# A nanobody against a DUF469 family protein

The starting design was a nanobody (VHH) seated against a helix and a neighboring extended segment of its target, a DUF469 family protein from Victivallales.

Target sequence: MKKRLRKKTHRGEYKELGFVLTATYEEKADMEALYAFVDQLTGKFDELGLDISGYFDFSDFDILVNTGSPNTDEAERRDQAIAFVKSLPGVTEVNASELVDAWHNDL

Starting nanobody: QVQLQESGGGLVQAGGSLRLSCTTSGFTSDNYAVSWFRQAPGEEREFVGAISVSKNIIYYADSVKGRFTISRDNAKNTFYLQMNSLKTEDTAVYYCAAHDASLPFRAEYYYWGQGTQVTVSS

Co-folded model of the target and the binder:
């Protein structure tokens, strides 16, 4: 497979790793509380170089976390993200998948 | 001047599906969210869900999660609310709205569409 196609399809040396992260938390009182919670989470994940996509409601989230371009510390950043979410007030359950190919997987 | 226009409302049987569209214009940046709200007669306006324009983050009210899906077209001018497994309690006027992410989440800071009626018959 040519380099341009590998880059376009996120394969070979352009493979990106990610994981599924879910959490349950005490119901947020309103939209302001929900958005503040999401801003806190995305702010920390940005510090870790993690991009998120997925769904939030007032009592749980289900997101895909992409560790970005290949490097050597994806597992470490995954563990830091999990620990951070577990540390948040009101979070009662956190589950994470193993790292998988973010673009070419069965999740 | 920011403008939003809903379309796609109508009458549908319970268990059915309907897709609403929200066409937007007049935005000068991607720092906003597009939200869907609904209001049944005699009730307060209820949040349904929202999408951040600059990020792939989507919010849902608990009452619609798993049944409704928010999406955006490639041209980034149209937002969709796909409503599946519709119930009679989903009957309402549905509004799309946009909010500059730098402003408080209060109704007076939203740009509102005119609304589109959705009626779910038993």
């Amino acid at each position: 497979m040519k380099k341009r196609l590998r880059k376009k399809t996120h394969r070979g040396e352009y493979k990106e790793l990610g994981f599924v992260l879910t959490a349950t938390y005490e119901e947020k009182a309103d939209m302001e509380a929900l958005y503040a919670f999401v801003d806190q989470l995305t702010g920390k994940f940005d510090e870790l170089g993690l991009d998120i996509s997925g769904y939030f409601d007032f009592s749980d989230f289900d997101i895909l976390v992409n560790t970005g371009s290949p490097n050597t510390d994806e597992a470490e950043r995954r563990d830091q993200a999990i620990a951070f979410v577990k540390s948040l007030p009101g979070v009662t359950e956190v589950n994470a998948s193993e790292l998988v190919d973010a673009w070419h997987n069965d999740l | 001047q920011v403008q939003l226009q809903e379309s796609g409302g109508g009458l549908v049987q319970a268990g059915g599906s309907l897709r609403l569209s929200c066409t937007t214009s007049g935005f000068t940046s991607d720092n906003y969210a597009v939200s869907w709200f609904r209001q049944a007669p005699g009730e307060e306006r209820e949040f349904v869900g929202a999408i951040s324009v600059s990020k792939n983050i989507i919010y849902y009210a608990d009452s619609v999660k798993g049944r409704f899906t928010i999406s955006r077209d490639n041209a980034k001018n149209t937002f969709y609310l796909q409503m599946n497994s519709l119930k009679t309690e989903d009957t309402a006027v549905y509004y799309c709205a946009a909010h500059d992410a730098s402003l408080p989440f209060r109704a007076e800071y939203y740009y509102w569409g005119q609304g589109t009626q959705v009626t779910v018959s038993s």

Numbering is sequential along each chain and follows no antibody scheme. All structures were modeled, and the effects on binding are estimates untested by experiment.

The nanobody's second binding loop, CDR2, and the adjoining framework ran alongside the target, with Asn56, Ile58 and Tyr60 making backbone hydrogen bonds to the stretch at target Gly54 and Phe56. Between them, Ile57 and Tyr59 pressed against hydrophobic target side chains. Framework Phe47 lay against target Met31 and Phe58, and framework Lys65 formed salt bridges with target Asp57 and Asp60. From CDR3, Phe105 reached the target's helix.

Each mutant was made from the best design so far, called the reference, and compared with it.

## CDR2 and the margins of the site

The first mutant changed nanobody histidine 99 to tyrosine and alanine 107 to leucine, both CDR3 positions without lasting target contact. With these changes, the complex was predicted to form less readily. The mutant could not be placed reliably on the target, and the original contacts did not explain the loss.

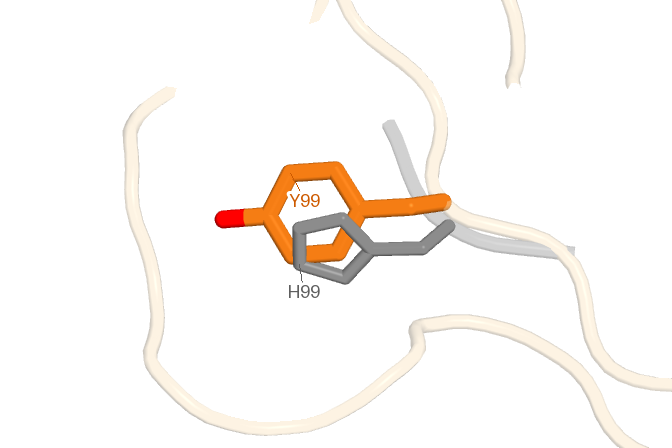
Histidine 99 to tyrosine is overlaid on the reference pose, old side chain gray and new orange; target residues, blue in other close-ups, are too distant to appear. Throughout, dashed lines are the polar contacts of just the one model drawn; the text goes by what most predictions agree on, which may be fewer bonds.

Nanobody isoleucine 57, which rested against target Ile52 and Phe56, was changed to tryptophan. Relative to the reference, modeled binding deteriorated. No dependable arrangement emerged, suggesting that the broad indole ring fitted poorly where a compact aliphatic group had sat.

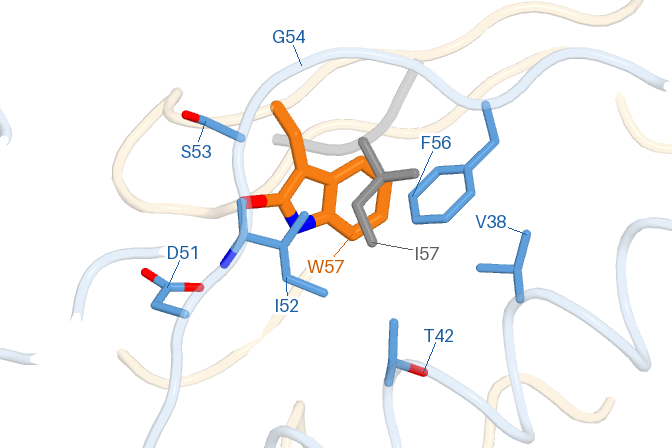
Isoleucine 57 to tryptophan is shown among target Val38, Thr42, Ile52 and Phe56.

Isoleucine 57 to tryptophan was then combined with asparagine 56 to serine. The nanobody's asparagine had touched target Ser53 and bonded through its backbone to target Gly54. Affinity was estimated to be lower than that of the reference. The binding geometry was uncertain, and the tryptophan alone could have accounted for the decline.

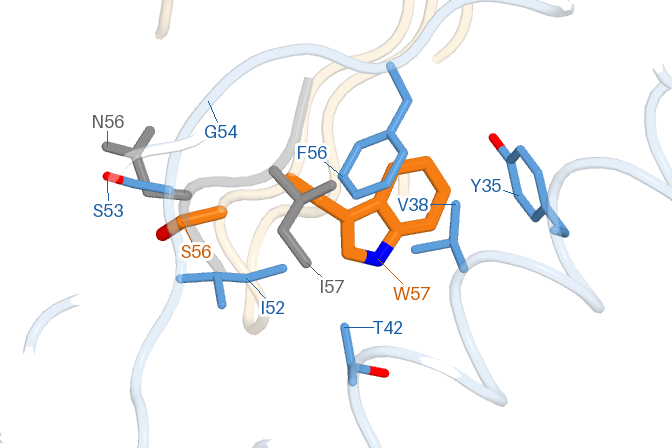
Isoleucine 57 to tryptophan and asparagine 56 to serine are overlaid on the reference pose near target Ile52, Ser53, Gly54 and Phe56.

Another mutant paired asparagine 56 to tyrosine with tyrosine 59 to arginine. Nanobody Tyr59 had nestled against target Leu34, Tyr35, Val38 and Phe56. So altered, the nanobody was expected to form its complex less readily. Its position was unresolved; putting a charge into a hydrophobic patch was a plausible cost, although neither change was tested alone.

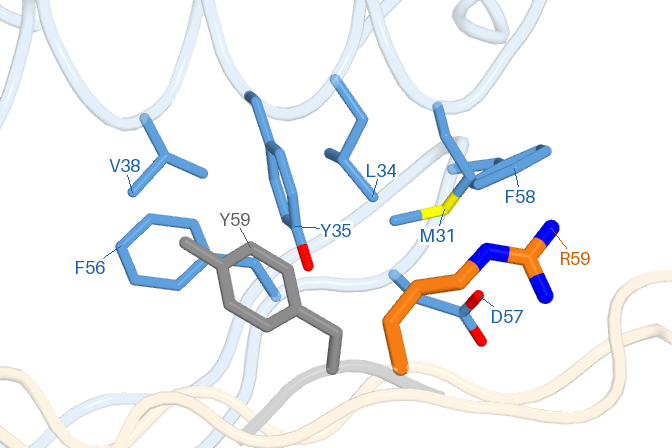
Tyrosine 59 to arginine is shown with target Leu34, Tyr35, Val38 and Phe56.

Lysine 55 to threonine and alanine 107 to leucine altered two nanobody residues that made no persistent contact. Predicted binding improved, and this mutant became the reference. Neither new side chain engaged the target steadily, although nanobody Lys65 now leaned on target Tyr55. The benefit may have been indirect and could not be assigned to either change.

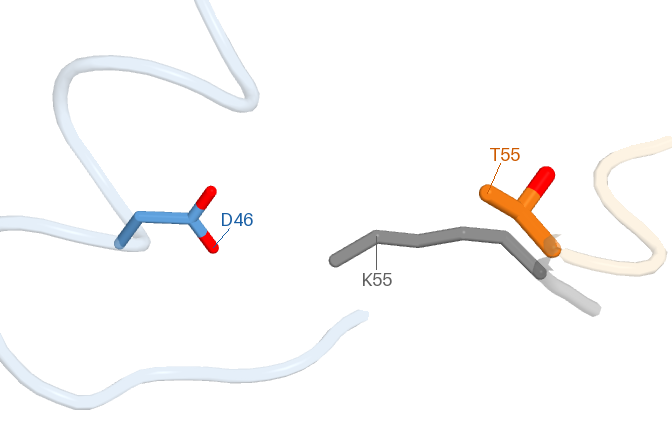
Lysine 55 to threonine is shown near target Asp46.

## The hydrophobic face and its rim

With Thr55 and Leu107 carried forward, nanobody isoleucine 57 was changed to histidine and phenylalanine 105 to tyrosine. The former had touched target Ile52 and Phe56, the latter target Met31, Glu32 and Tyr35. Estimated affinity was far lower than that of the reference. No convincing complex was obtained. Both changes brought polar groups to largely nonpolar contacts, and either might have been costly.

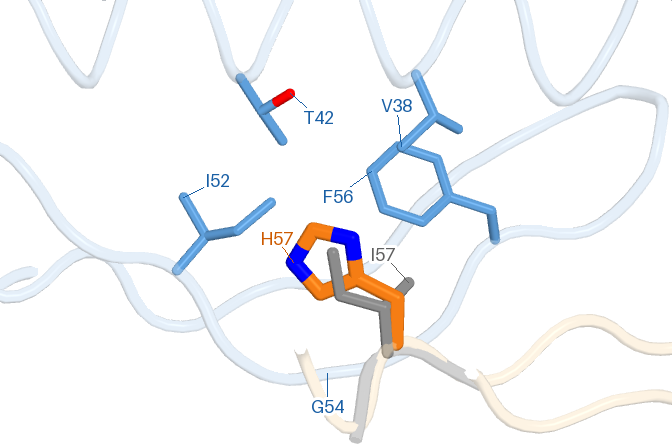
Isoleucine 57 to histidine is overlaid on the reference pose beside target Val38, Ile52 and Phe56.

Threonine 55 to arginine came with tyrosine 109 to asparagine, at nanobody positions lacking a steady partner. The complex was predicted to form about as readily as before, and the reference was kept. Arg55 made a salt bridge with target Asp46, and nanobody Asn56 regained its contacts with target Ser53 and Gly54, while nanobody Lys65 left target Tyr55. Exposed salt bridges often contribute little, because water already solvates both charges well.

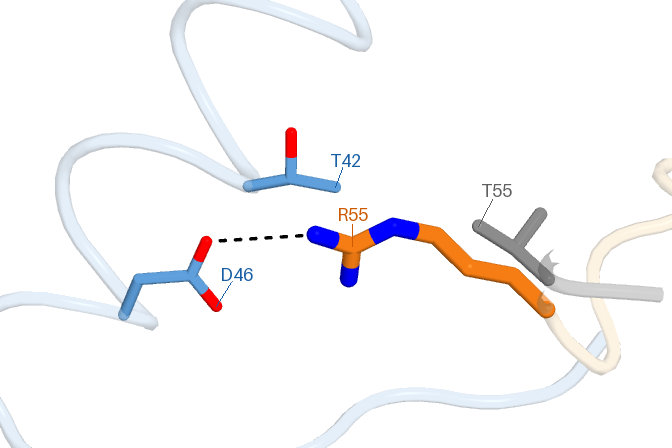
Threonine 55 to arginine is shown with target Thr42 and Asp46.

Tyrosine 59 to tryptophan and phenylalanine 105 to isoleucine altered two nanobody contacts with the target's helix, one at Leu34, Tyr35 and Val38, the other at Met31, Glu32 and Tyr35. Computed binding deteriorated sharply. The model gave no trustworthy placement, but crowding by the larger ring at position 59 was one possible cause.

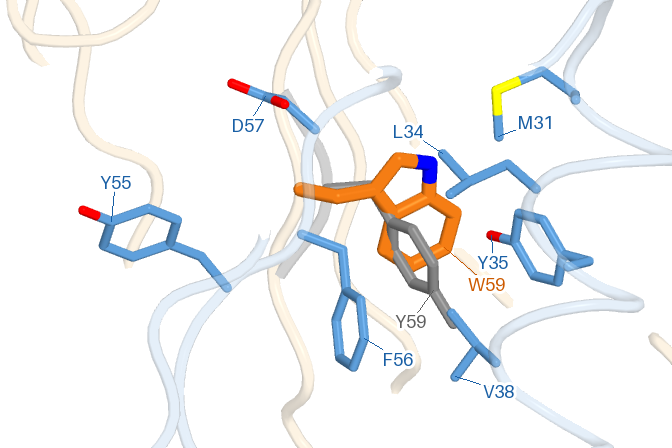
Tyrosine 59 to tryptophan is overlaid on the reference pose against target Leu34, Tyr35, Val38 and Phe56.

Phenylalanine 105 to isoleucine was next paired with isoleucine 58 to asparagine. Nanobody Ile58 had lain against target Tyr55, its backbone bonded to target Gly54 and Phe56. Affinity was estimated to be close to that of the reference, which stayed in place. Both new residues kept the old contacts, while nanobody Phe37 reached target Met31 and nanobody Asn56 engaged target Ser53 and Gly54. Position 58 probably worked mainly through its backbone, and the tolerance of Ile105 here pointed to Trp59 as the preceding mutant's liability.

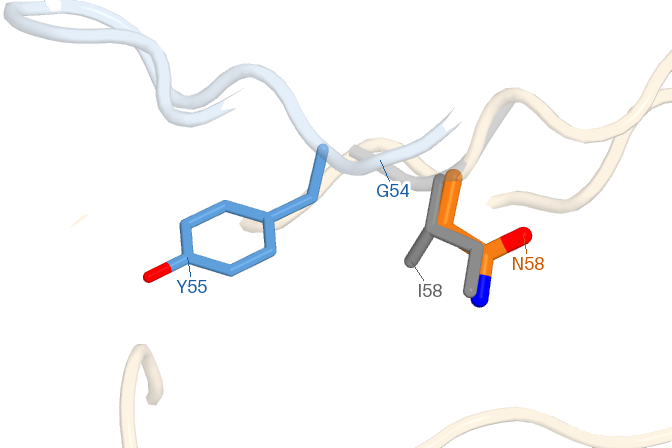
Isoleucine 58 to asparagine is shown beside target Gly54 and Tyr55.

The nanobody's two aromatic contacts flanking target Tyr35 were varied again, as tyrosine 59 to phenylalanine and phenylalanine 105 to tryptophan. The complex was expected to form far less readily. Without a reliable structure, the loss of the hydroxyl at 59 could not be separated from the added bulk at 105.

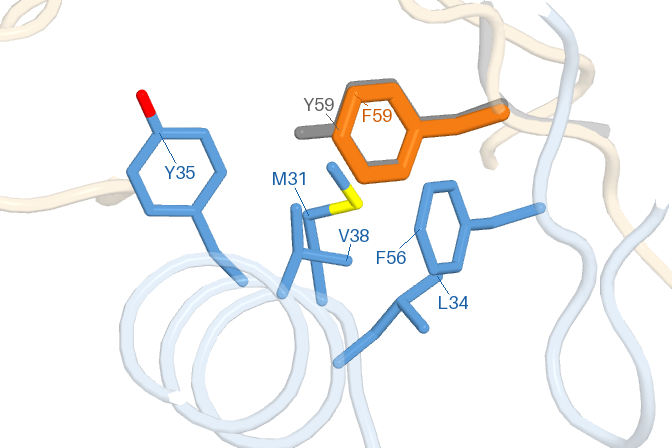
Tyrosine 59 to phenylalanine is shown with target Leu34, Tyr35, Val38 and Phe56.

Threonine 55 to arginine returned alongside tyrosine 110 to phenylalanine; neither original nanobody residue held a stable contact. Modeled binding persisted essentially unchanged, and neither change was retained. The salt bridge to target Asp46 reappeared, nanobody Asn56 bonded to target Gly54, and nanobody His99 met target Tyr35. Once more, the extra charge pair brought no evident advantage.

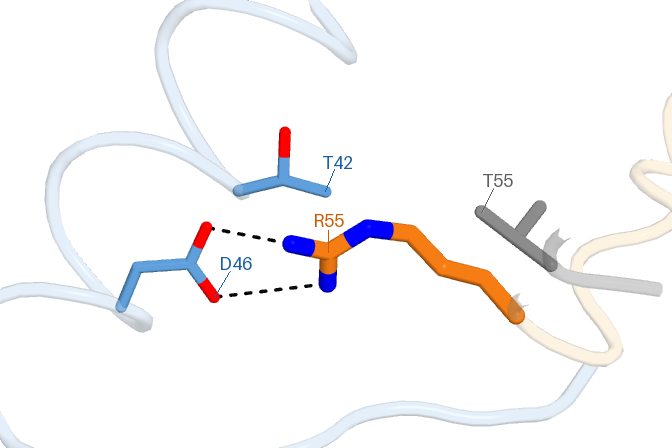
Threonine 55 to arginine is drawn near target Thr42 and Asp46.

Isoleucine 57 to phenylalanine was combined with alanine 101 to methionine. The nanobody's isoleucine had sat on target Ile52 and Phe56, whereas its alanine only grazed target Tyr35. Estimated affinity fell far below that of the reference. The mutant had no well-defined binding mode. Methionine may have contributed, but every ring tried at position 57 had accompanied a loss, consistent with a space shaped for isoleucine.

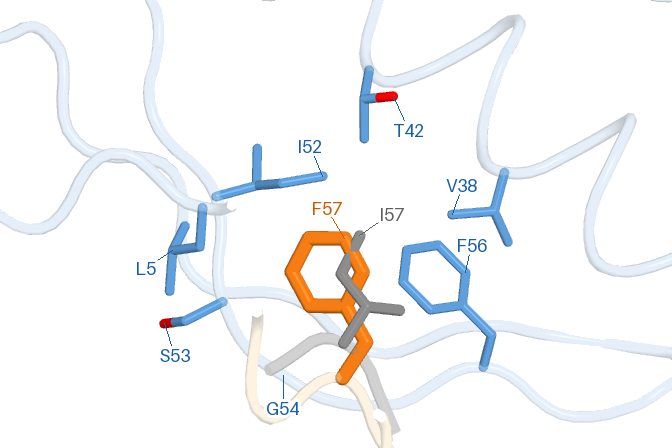
Isoleucine 57 to phenylalanine is shown among target Val38, Thr42, Ile52 and Phe56.

## CDR3 and the target's helix

Nanobody asparagine 56, in only glancing contact with target Gly54 in this reference, was changed to glycine, and histidine 99, without a regular partner, to glutamine. The complex was predicted to form less readily. Its geometry remained doubtful. Glycine might have loosened CDR2, or His99 might have supported the shape of CDR3, but the contacts established neither explanation.

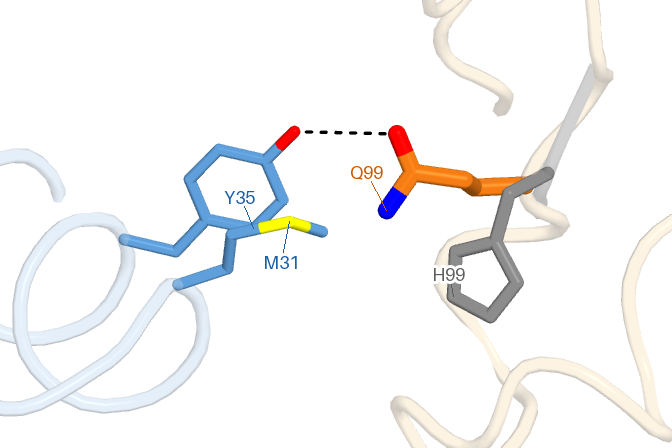
Histidine 99 to glutamine is shown near target Met31 and Tyr35.

A single change, phenylalanine 105 to proline, replaced the nanobody ring lying across target Met31, Glu32 and Tyr35. Predicted binding improved greatly, making this mutant the reference. Pro105 kept the contacts with target Glu32 and Tyr35, while framework Phe37 now met target Met31; nanobody Lys65 lost its contact with target Tyr55. Because proline restricts the backbone, it may have held CDR3 in a suitable shape, with its small ring letting the helix settle against the framework.

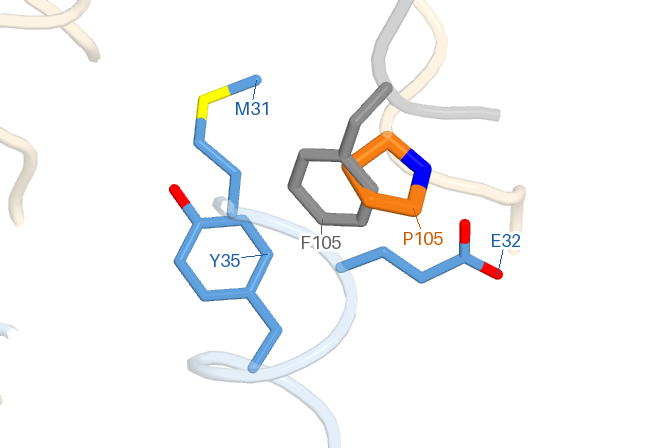
Phenylalanine 105 to proline is shown against target Met31, Glu32 and Tyr35.

Proline 105 to leucine was then joined by leucine 107 to glutamate. The nanobody's proline had rested on target Glu32 and Tyr35, and Leu107 had brushed target Met31. Affinity was estimated to be lower than that of the reference. Leu105 touched all three target residues, whereas Glu107 found no steady partner. Lost rigidity could have been responsible, as could an added negative charge near an acidic target surface.

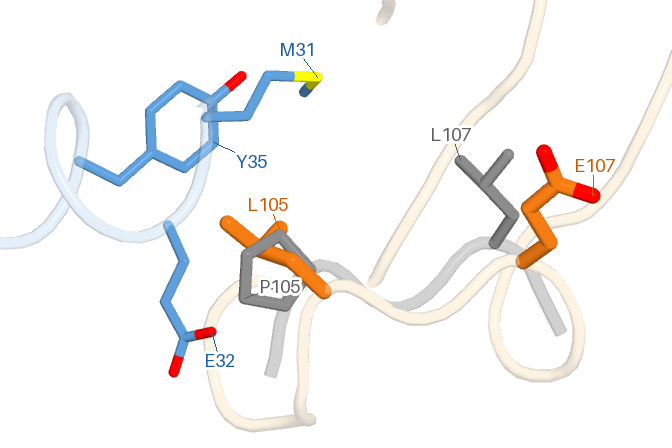
Proline 105 to leucine and leucine 107 to glutamate are shown with target Met31, Glu32 and Tyr35.

## The paired backbones and CDR1

Threonine 55 to arginine was paired with isoleucine 58 to proline. Nanobody Thr55 had lightly touched target Ile52, while Ile58 had lain on target Tyr55 and bonded to the backbone of target Gly54 and Phe56. The complex was expected to form much less readily. No credible placement was found. As Arg55 had been tolerated twice, proline was the likelier cause: it lacks the amide hydrogen needed for this backbone pairing.

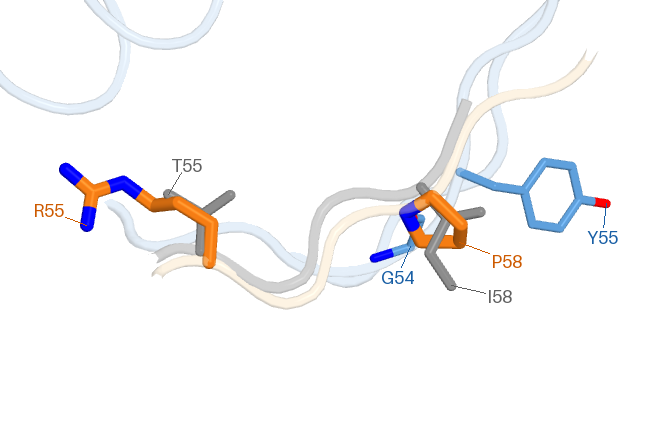
Threonine 55 to arginine and isoleucine 58 to proline are overlaid on the reference pose by target Gly54 and Tyr55.

Alanine 33 to isoleucine, at a CDR1 position with no sustained contact, came with isoleucine 58 to leucine, next to target Tyr55. Computed binding improved, and both changes passed into the new reference. Nanobody Ile33 reached target Tyr35, while Leu58 preserved the backbone bonds and packing of its predecessor. The longer side chain at 33 plausibly covered more of the target's aromatic ring.

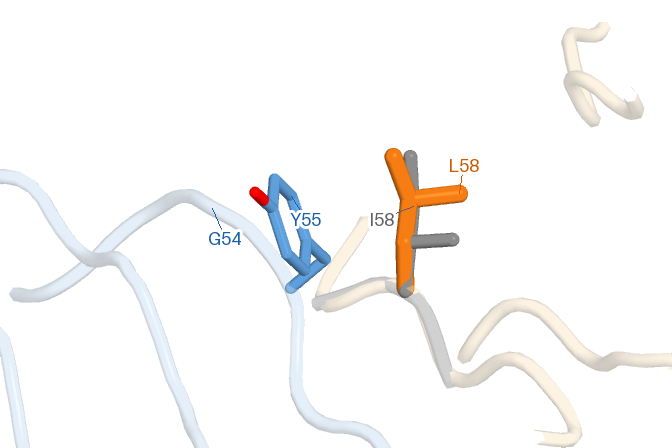
Isoleucine 58 to leucine is shown beside target Gly54 and Tyr55.

Nanobody leucine 58, which contacted target Gly54, Tyr55 and Phe56, was changed back to isoleucine. Estimated affinity was close to that of the reference, so leucine stayed. Isoleucine made the same contacts, and the equivalence of the two implied that Ile33 had supplied the preceding gain.

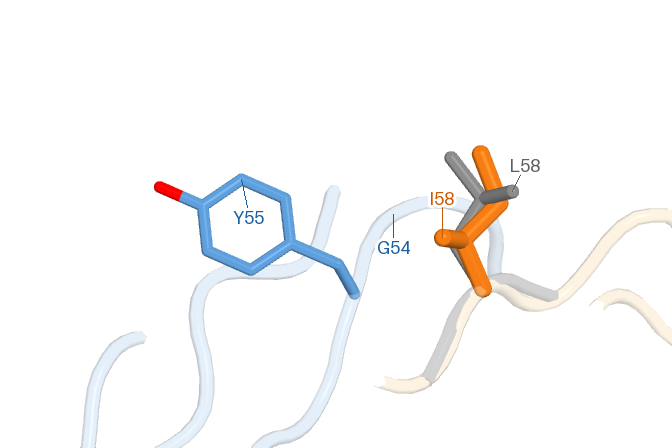
Leucine 58 to isoleucine is shown beside target Gly54 and Tyr55.

## The whole interface

The best design carried alanine 33 to isoleucine, lysine 55 to threonine, isoleucine 58 to leucine, phenylalanine 105 to proline and alanine 107 to leucine. It was predicted to bind far better than the starting design, and its interface was modeled with confidence.

Final nanobody: QVQLQESGGGLVQAGGSLRLSCTTSGFTSDNYIVSWFRQAPGEEREFVGAISVSTNILYYADSVKGRFTISRDNAKNTFYLQMNSLKTEDTAVYYCAAHDASLPPRLEYYYWGQGTQVTVSS

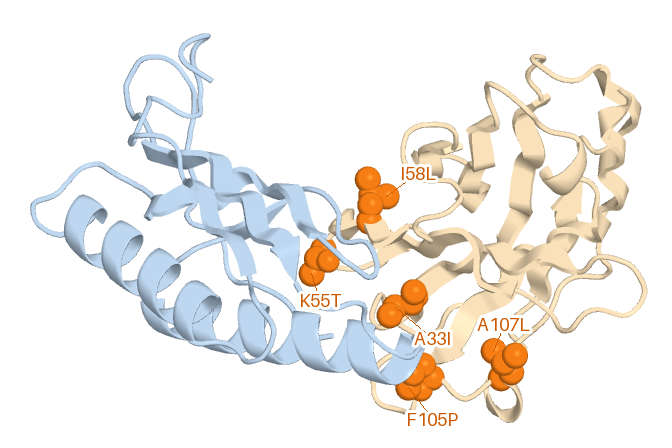
The final complex is shown with the target pale blue, the nanobody pale orange and side chains differing from the start as orange spheres.

The predictions favored a binder that paired its backbone at positions 58 and 60 with target Gly54 and Phe56. Position 58 accepted isoleucine, leucine or asparagine, but apparently not proline. Its neighbors seemed more selective: compact, aliphatic Ile57 suited target Ile52 and Phe56, and Tyr59 suited target Leu34, Tyr35 and Val38. Rings at 57 and the replacements tried at 59 were best avoided, although only tryptophan at 57 was examined alone.

At the target's helix, the models preferred proline at binder position 105 and isoleucine at 33, both against target Tyr35, with framework Phe37 and Phe47 covering target Met31. Binder Asp62 hydrogen-bonded to target Phe58 and Ser59 despite nearby acidic residues, and binder Lys65 paired with target Asp57 and Asp60, though these framework positions were never varied. An added salt bridge to target Asp46 offered no clear benefit. Overall, the predictions favored intact backbone pairing and closely fitted hydrophobic side chains over larger rings or extra charge.